Engineer: How does a nanobody grip a site where hydrophobic side chains lie among charges and exposed loop backbone? The target is a Tfx family DNA-binding protein from Methanocella.

Target sequence: MRADEKDMLLTSKQIEVLRMKKKGMTQAEIARQLKTTRGNICIIESTALKNVEKARNTLKFFKAMEAPVWITVAPGTDLYDVPPLVYKEADRKKIKIALDSAMIVVKLKTEAQDRIQHRVTVGEIDVSVDEQGNVNIR

Starting nanobody, numbered sequentially rather than by an antibody scheme: QWQLVESGGGLVQAGGSLRLSCTASGFTFTDHVMGWYRQTAGNEREWVAAISRSGIPVYADSVKGRFTISRDNAKNTVYLQMNSLKPEDTAVYYCAATSVILMEMSWGQGTPVTVSS

Computed backbone of the complex, before any changes:
């Protein structure tokens, strides 16, 4: 086992199967080499990919909790009122945001579409800014 | 310093109507999104309706078509007209004001609404 594979959510078997898939081996070829069934390889691969998705979701949540800027936009808010708020809070934390106001509005419309009617929010939207100045909408 | 005072709550039969009012003082009313929330015992406050600074109303799905929010900036007052009331609308109703400049939410004391079957 390679040193960078310790303390992972994936098992050694799952990692092995994913590496063989990356090399272009079919499930049948992997099963033959590992002396098991293709069905077992299918289960190993599927479980590995589910674990990867859980890890991605966990990291996304944790990064949102750590963001130095976190603004909750109330229902009934005009989207064009949001960018000044975000810049004000980022300035307090001495964080430079790369997006201009128009791009922040576009990002809101794109990523929180289900909570926007025309120009006005119809639900809560969380806006966070990380230490690198990246704006995240949830 | 800031005050939000609700009125108009009470007891009403299912299918009836009530009009809630909330008068604001001590801040610039036109800089705020105004809203109504409600709370039953043991539960978190639930958003009901909001009205933007420019007067655009938005509603929670549970009240669409039955409730109407409006604001009168000259009187510093927001209203909630509640029609076709159901027993599940029974709650304490809170007026809320959200500054779009200060990121602060201010709350009223609440007005109880009881809808009997």
């Amino acid at each position: 086992m390679r040193a960078d594979e310790k303390d992972m959510l994936l098992t050694s078997k799952q990692i092995e199967v994913l590496r063989m898939k990356k090399k272009g081996m079919t499930q049948a070829e992997i099963a033959r080499q590992l002396k098991t069934t293709r069905g077992n390889i299918c289960i190993i691969e599927s479980t590995a990919l589910k674990n990867v998705e859980k890890a991605r979701n966990t990291l996304k949540f944790f990064k949102a909790m750590e963001a130095p800027v976190w603004i909750t936009v109330a229902p009934g808010t005009d989207l064009y009122d949001v960018p000044p708020l975000v810049y004000k809070e980022a300035d307090r934390k001495k964080i430079k945001i790369a997006l201009d106001s128009a791009m922040i509005v576009v990002k809101l419309k794109t990523e929180a579409q289900d909570r926007i009617q025309h120009r006005v929010t119809v639900g809560e939207i969380d806006v966070s800014v990380d230490e690198q100045g990246n704006v995240n909408i949830r | 310093q800031w005050q939000l005072v609700e009125s108009g709550g009470g007891l009403v039969q299912a299918g009836g109507s009530l009009r809630l009012s909330c008068t604001a003082s001590g801040f610039t009313f036109t800089d705020h999104v105004m809203g109504w929330y409600r709370q039953t015992a043991g539960n978190e406050r639930e958003w009901v309706a909001a009205i933007s600074r420019s007067g655009i109303p938005v509603y929670a799905d549970s009240v669409k078509g039955r409730f109407t929010i409006s604001r009168d900036n000259a009187k510093n007052t927001v209203y909630l007209q509640m029609n076709s009331l159901k027993p599940e609308d029974t709650a304490v109703y809170y007026c809320a004001a959200t500054s779009v400049i200060l990121m602060e939410m201010s709350w009223g004391q609440g007005t109880p609404v009881t809808v009997s079957s």

Analyst: The structures and binding effects are all predictions, not measurements, and may be mistaken. Initially, the binder's Val33, Trp47, Ala50 and Thr98 meet the target's Ala74 to Gly76 loop, while Ile56 and Val58 cover target Val120. Binder Arg53 pairs with target Asp81, and CDR3 reaches the target helix bearing Leu85. Each mutant is built on the best design so far, the template.

Engineer: Report the expected outcome of A50D with V100T, relative to the start.

Analyst: Binding is likely much impaired. Binder Ala50 rests on target Pro75 and binder Val100 on target Asp81, but the mutant has no reliable placement. Burying a charge at position 50 may be costly, though the mutations' effects cannot be separated.

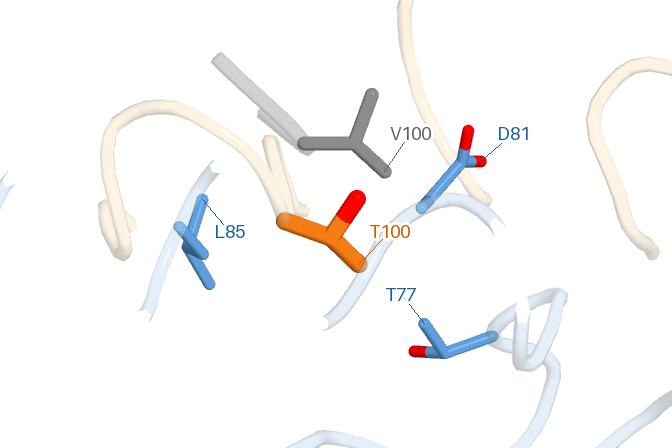
V100T overlaid on the earlier pose, with the old side chain gray, the new one orange, and target Thr77, Asp81 and Leu85 blue. Here and below, any dashes link polar atoms that lie close in one sampled model; the description keeps to bonds found in a majority of the models.

Engineer: Could R53H cost the binder some of its grip?

Analyst: Yes, the predicted grip loosens sharply. Arginine forms a salt bridge with target Asp81; with histidine, the docking becomes uncertain. Shorter and mostly neutral, histidine probably cannot replace that pairing.

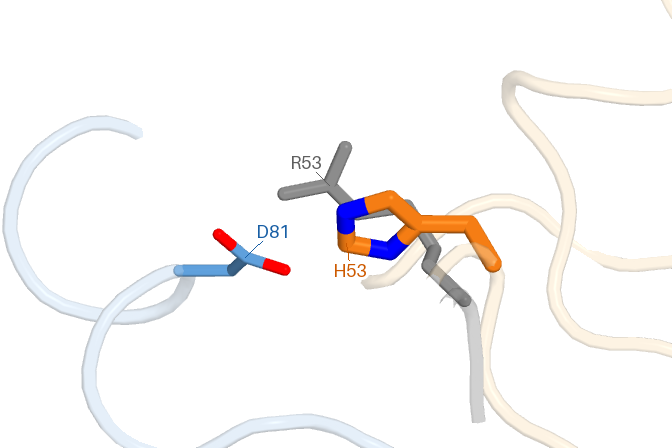
R53H beside target Asp81.

Engineer: If the template acquires T98W, which way would binding move?

Analyst: Far upward, most likely. Threonine touches only target Ala74, whereas tryptophan spreads across Val73, Ala74, Thr77 and Leu85. Binder Val33 also gains target Thr77. The broad ring appears to fill a largely hydrophobic space between strand, loop and helix. This mutant becomes the template.

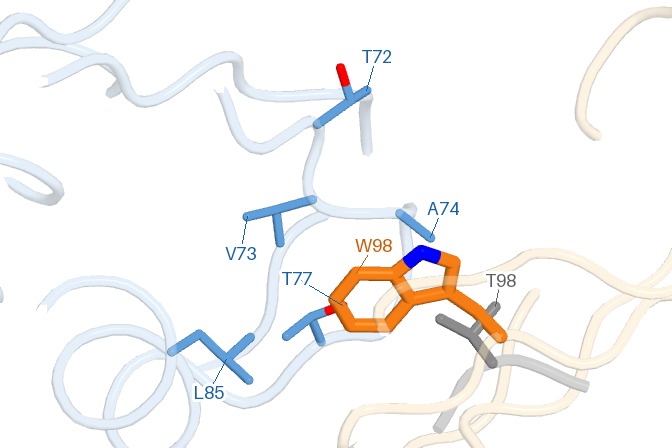
T98W among target Thr72, Val73, Ala74, Thr77 and Leu85.

Engineer: Real talk, is W98R bad news for binding?

Analyst: Yes, predicted binding suffers badly. Arginine keeps target Ala74 and hydrogen bonds to the Thr72 backbone, but gives up Val73, Thr77 and Leu85. Binder Val33 loses target Thr77 too. A polar bond seems poor compensation for the ring's packing.

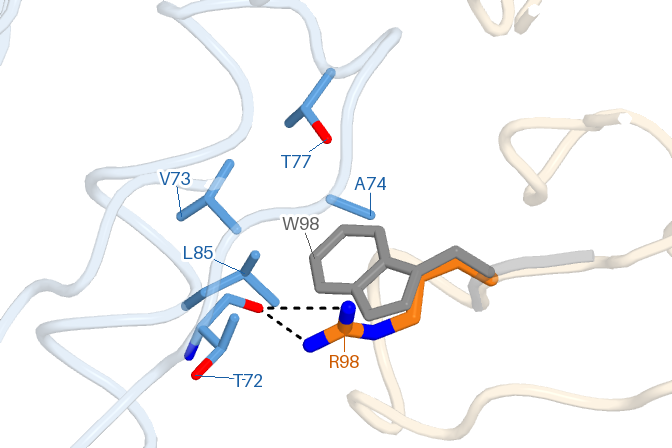
W98R among target Thr72, Val73, Ala74, Thr77 and Leu85.

Engineer: Rate I51F plus L102T as a modification.

Analyst: Beneficial, most likely, so both enter the template. Binder Ile51 only grazes target Gly76, and Phe51, Leu102 and Thr102 make no lasting target contact. However, binder Arg53 and Ser54 gain backbone hydrogen bonds to target Asp78, which the Ser54 side chain also engages. CDR2 may settle differently, but neither mutation can be credited alone.

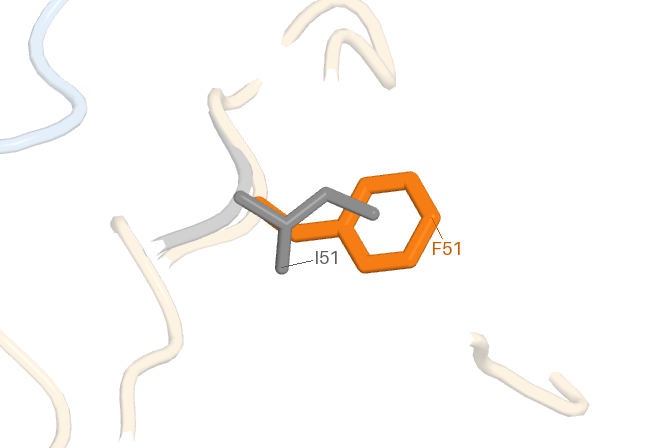
I51F, with no target residue near enough to draw.

Engineer: Is binding diminished in the S52E mutant?

Analyst: Yes, it is predicted to diminish. Serine hydrogen bonds to target Asp78 and touches Val120. Glutamate touches both but brings negative charge near target Asp78 and Asp81, and binder Arg53 and Ser54 lose their bonds to Asp78. Repulsion plausibly contributes, as may size.

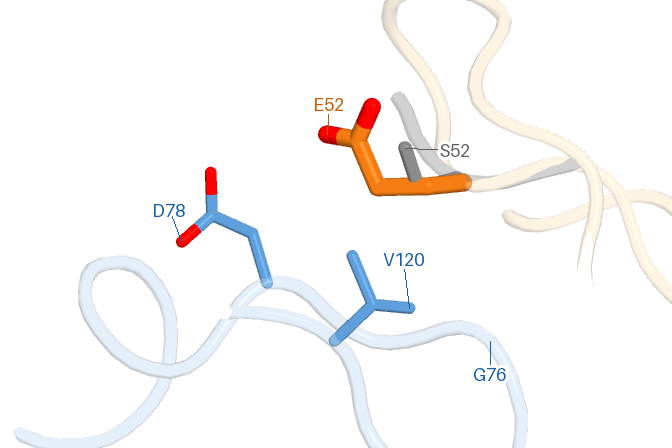
S52E near target Gly76, Asp78 and Val120.

Engineer: What is the expected outcome of R53Y with W98I?

Analyst: Binding is likely far weaker than the template's, and no dependable complex emerges. The mutations remove both the charge facing target Asp81 and the ring spanning target Val73 and Leu85. Either loss could be responsible.

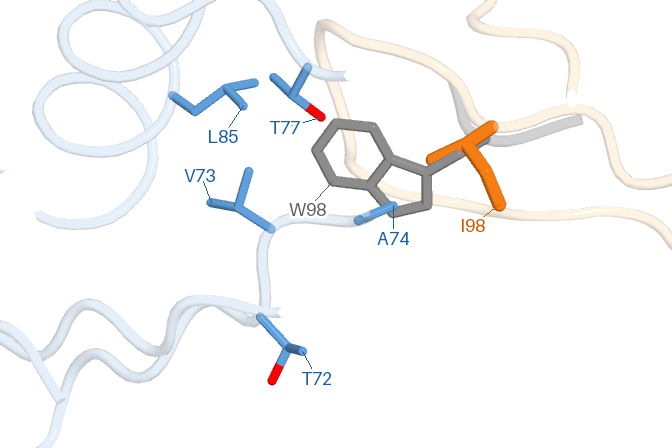
W98I overlaid on the earlier pose, near target Val73, Ala74, Thr77 and Leu85.

Engineer: Could A50Y loosen the binder's hold?

Analyst: Yes, the modelled hold loosens greatly. Alanine just brushes target Pro75 and Gly76, and the tyrosine mutant cannot be placed with confidence. There is probably too little room for a ring against this loop.

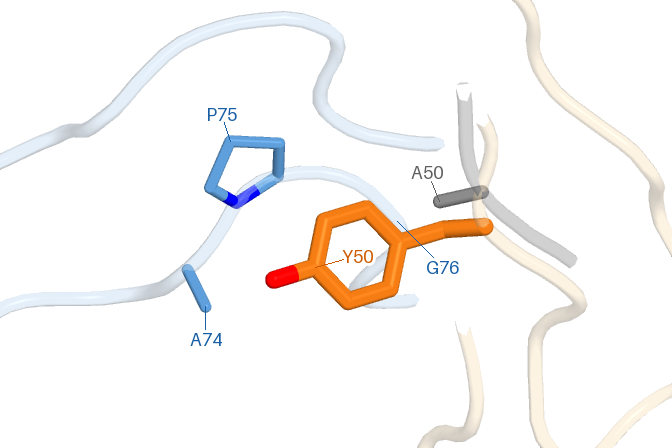
A50Y beside target Ala74, Pro75 and Gly76.

Engineer: Suppose the template takes on M103W. Where does binding go?

Analyst: Steeply downward, most likely. Methionine lies against target Ile71, Leu85 and Glu89. Tryptophan keeps Ile71 and Leu85, while binder Arg53 loses its backbone bond to target Asp78. Rigid bulk here may disturb how the binder sits.

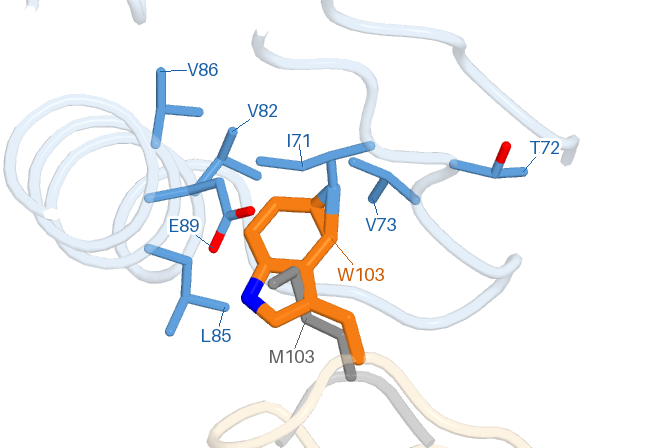
M103W with target residues including Ile71, Leu85 and Glu89.

Engineer: Frankly, is V33P bad news?

Analyst: Yes, binding is expected to suffer. Proline preserves valine's contacts with target Gly76 and Thr77, but binder Arg53 and Ser54 lose their backbone bonds to target Asp78. Its constrained backbone may shift neighbouring CDR2.

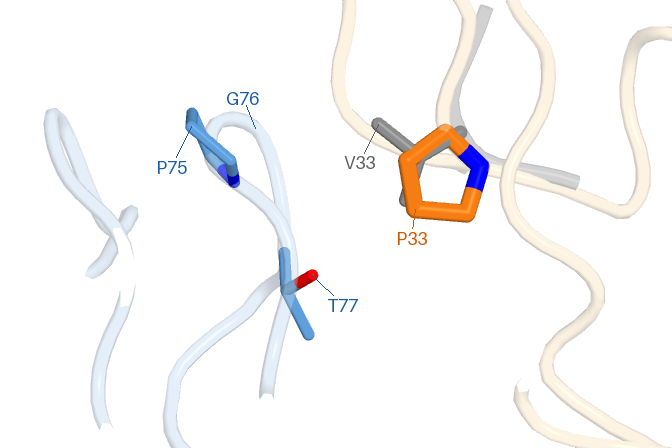
V33P against target Pro75, Gly76 and Thr77.

Engineer: How do you rate S52N?

Analyst: Very harmful, most likely. Serine fits against target Asp78 and Val120, whereas asparagine leaves the binding geometry unresolved. Since it is neutral, charge cannot be the only concern here; serine's small size probably matters.

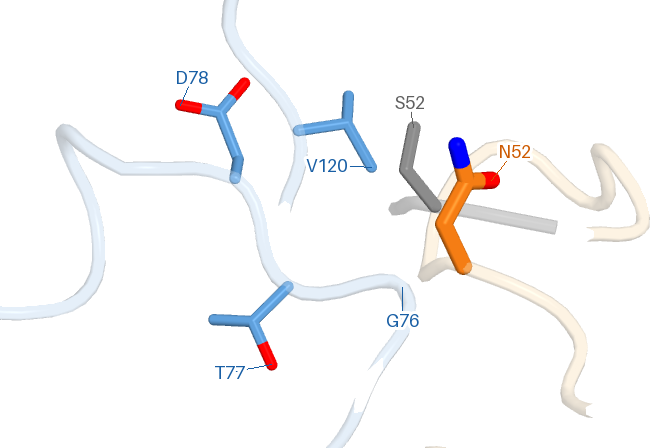
S52N near target Gly76, Thr77, Asp78 and Val120.

Engineer: Is binding reduced in the V58L mutant?

Analyst: Yes, computed binding falls. Leucine retains valine's contacts with target Val120 and Val122 and adds Gly76, yet binder Arg53 loses its backbone bond to target Asp78. The longer side chain may nudge the surfaces out of alignment.

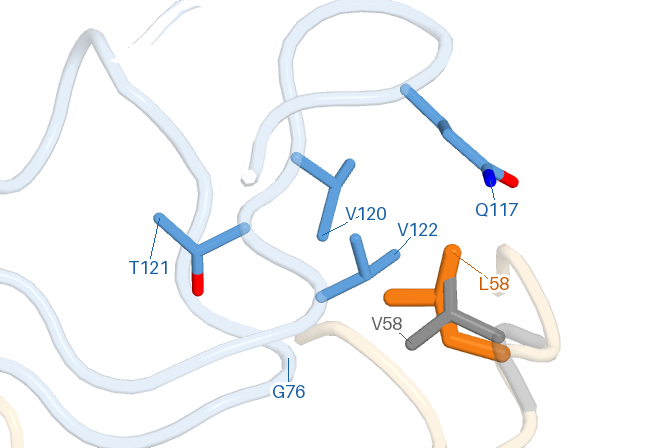
V58L with target residues including Gly76, Val120 and Val122.

Engineer: Give the expected outcome of M103G against the template.

Analyst: Binding is likely improved, and this becomes the template. Glycine gives up target Ile71 and Glu89 and only skims Leu85, while binder Arg53 and Ser54 lose their backbone bonds to target Asp78. In exchange, binder Trp98 hydrogen bonds to the backbone of target Thr72, and binder Val100 meets target Asp81. Removing bulk may let CDR3 settle, consistent with tryptophan's penalty here.

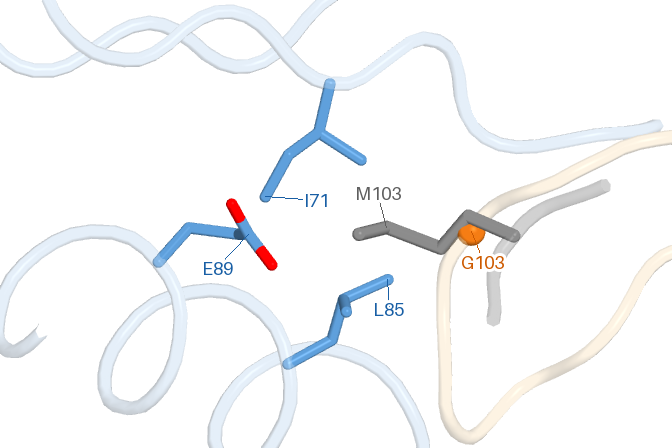
M103G near target Ile71, Leu85 and Glu89.

Engineer: Could I56Y cost some grip?

Analyst: No, the predicted grip stays about as before. Tyrosine keeps isoleucine's contact with target Val120, and both touches and hydrogen bonds to target His118. Why that brings no clear gain is unexplained. The template keeps Ile56.

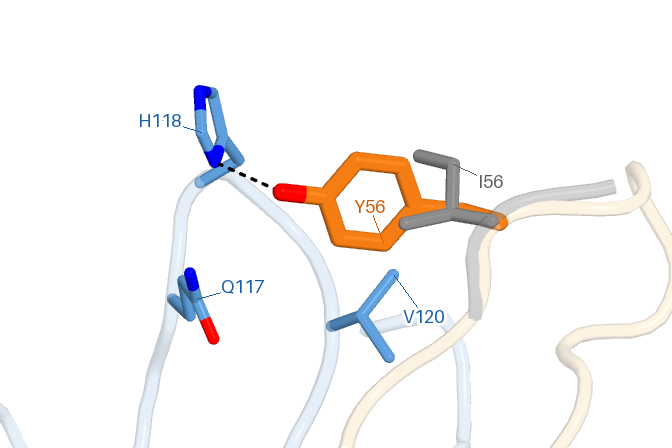
I56Y beside target Gln117, His118 and Val120.

Engineer: If V33L enters the template, which direction does binding take?

Analyst: Sharply downward, most likely. Valine contacts target Gly76 and Thr77, leucine only Thr77, and binder Val100 parts from target Asp81. Leucine's longer shape seems to fit the loop poorly.

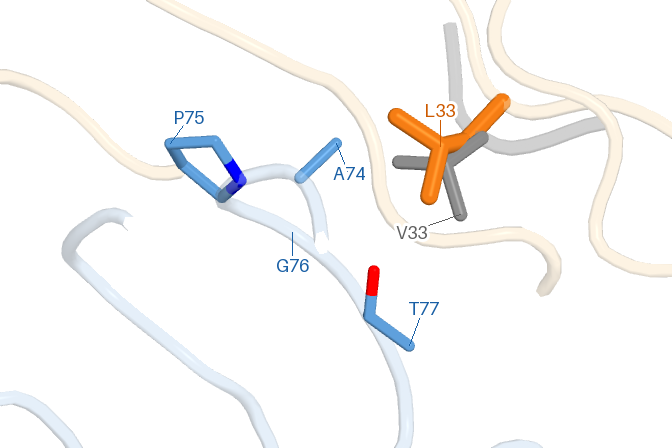
V33L against target Ala74, Pro75, Gly76 and Thr77.

Engineer: Plainly, is I101L bad news?

Analyst: No, the prediction is about neutral. Both residues hydrogen bond to target Lys88 through their backbone, which probably makes the side chain swap unimportant. The template keeps Ile101.

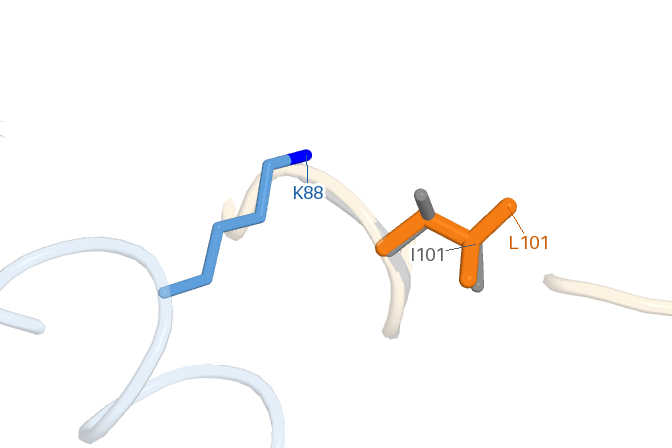
I101L beside target Lys88.

Engineer: Rate V33I for binding.

Analyst: Harmful, most likely. Isoleucine keeps valine's contacts with target Gly76 and Thr77, but binder Ile56 loses target Val120. Even a little added bulk may displace the neighbouring loop.

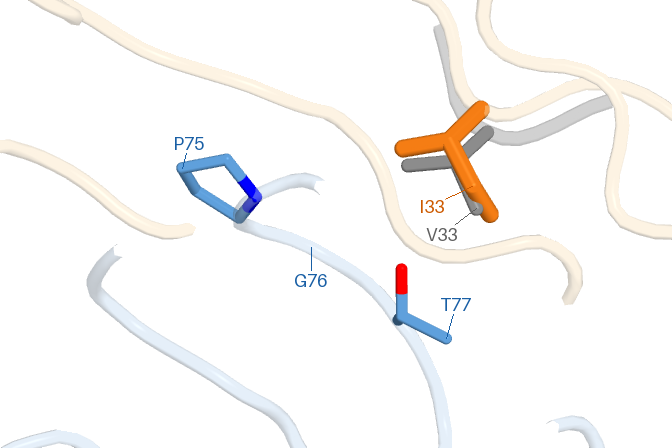
V33I against target Pro75, Gly76 and Thr77.

Engineer: Which design ranks best overall?

Analyst: The template carrying I51F, T98W, L102T and M103G. It is predicted to bind far better than the start, with a confidently modelled interface.

Its sequence: QWQLVESGGGLVQAGGSLRLSCTASGFTFTDHVMGWYRQTAGNEREWVAAFSRSGIPVYADSVKGRFTISRDNAKNTVYLQMNSLKPEDTAVYYCAAWSVITGEMSWGQGTPVTVSS

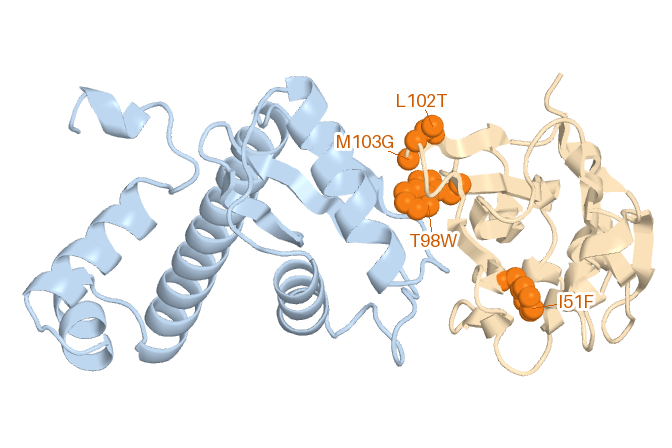
The whole final complex, with the target pale blue, the binder pale orange, and side chains that differ from the start as orange spheres.

Engineer: What does this target want from a binder?

Analyst: The predictions favor tryptophan at binder position 98, covering target Val73, Ala74, Thr77 and Leu85 and bonding to the Thr72 backbone, together with arginine at binder position 53 opposite target Asp81. Around these they favor compact binder residues: Val33 and Ala50 by the target's Gly76 loop, Ser52 by target Val120, and Gly103 in CDR3.

Binder Trp47, Ile56 and Val58 supply hydrophobic cover for target Pro75, Val120 and Val122, while binder Val100 and the Ile101 backbone meet the target helix. The binder tolerates tyrosine at 56 and leucine at 101, and its Phe51 and Thr102 are supported only as a pair.

The predictions argue against negative charge near target Asp78 and Asp81, proline at binder position 33, and larger side chains at binder positions 33, 50, 52, 58 and 103. They favor judging each mutation across the whole interface, because a contact gained locally can come with a loss elsewhere.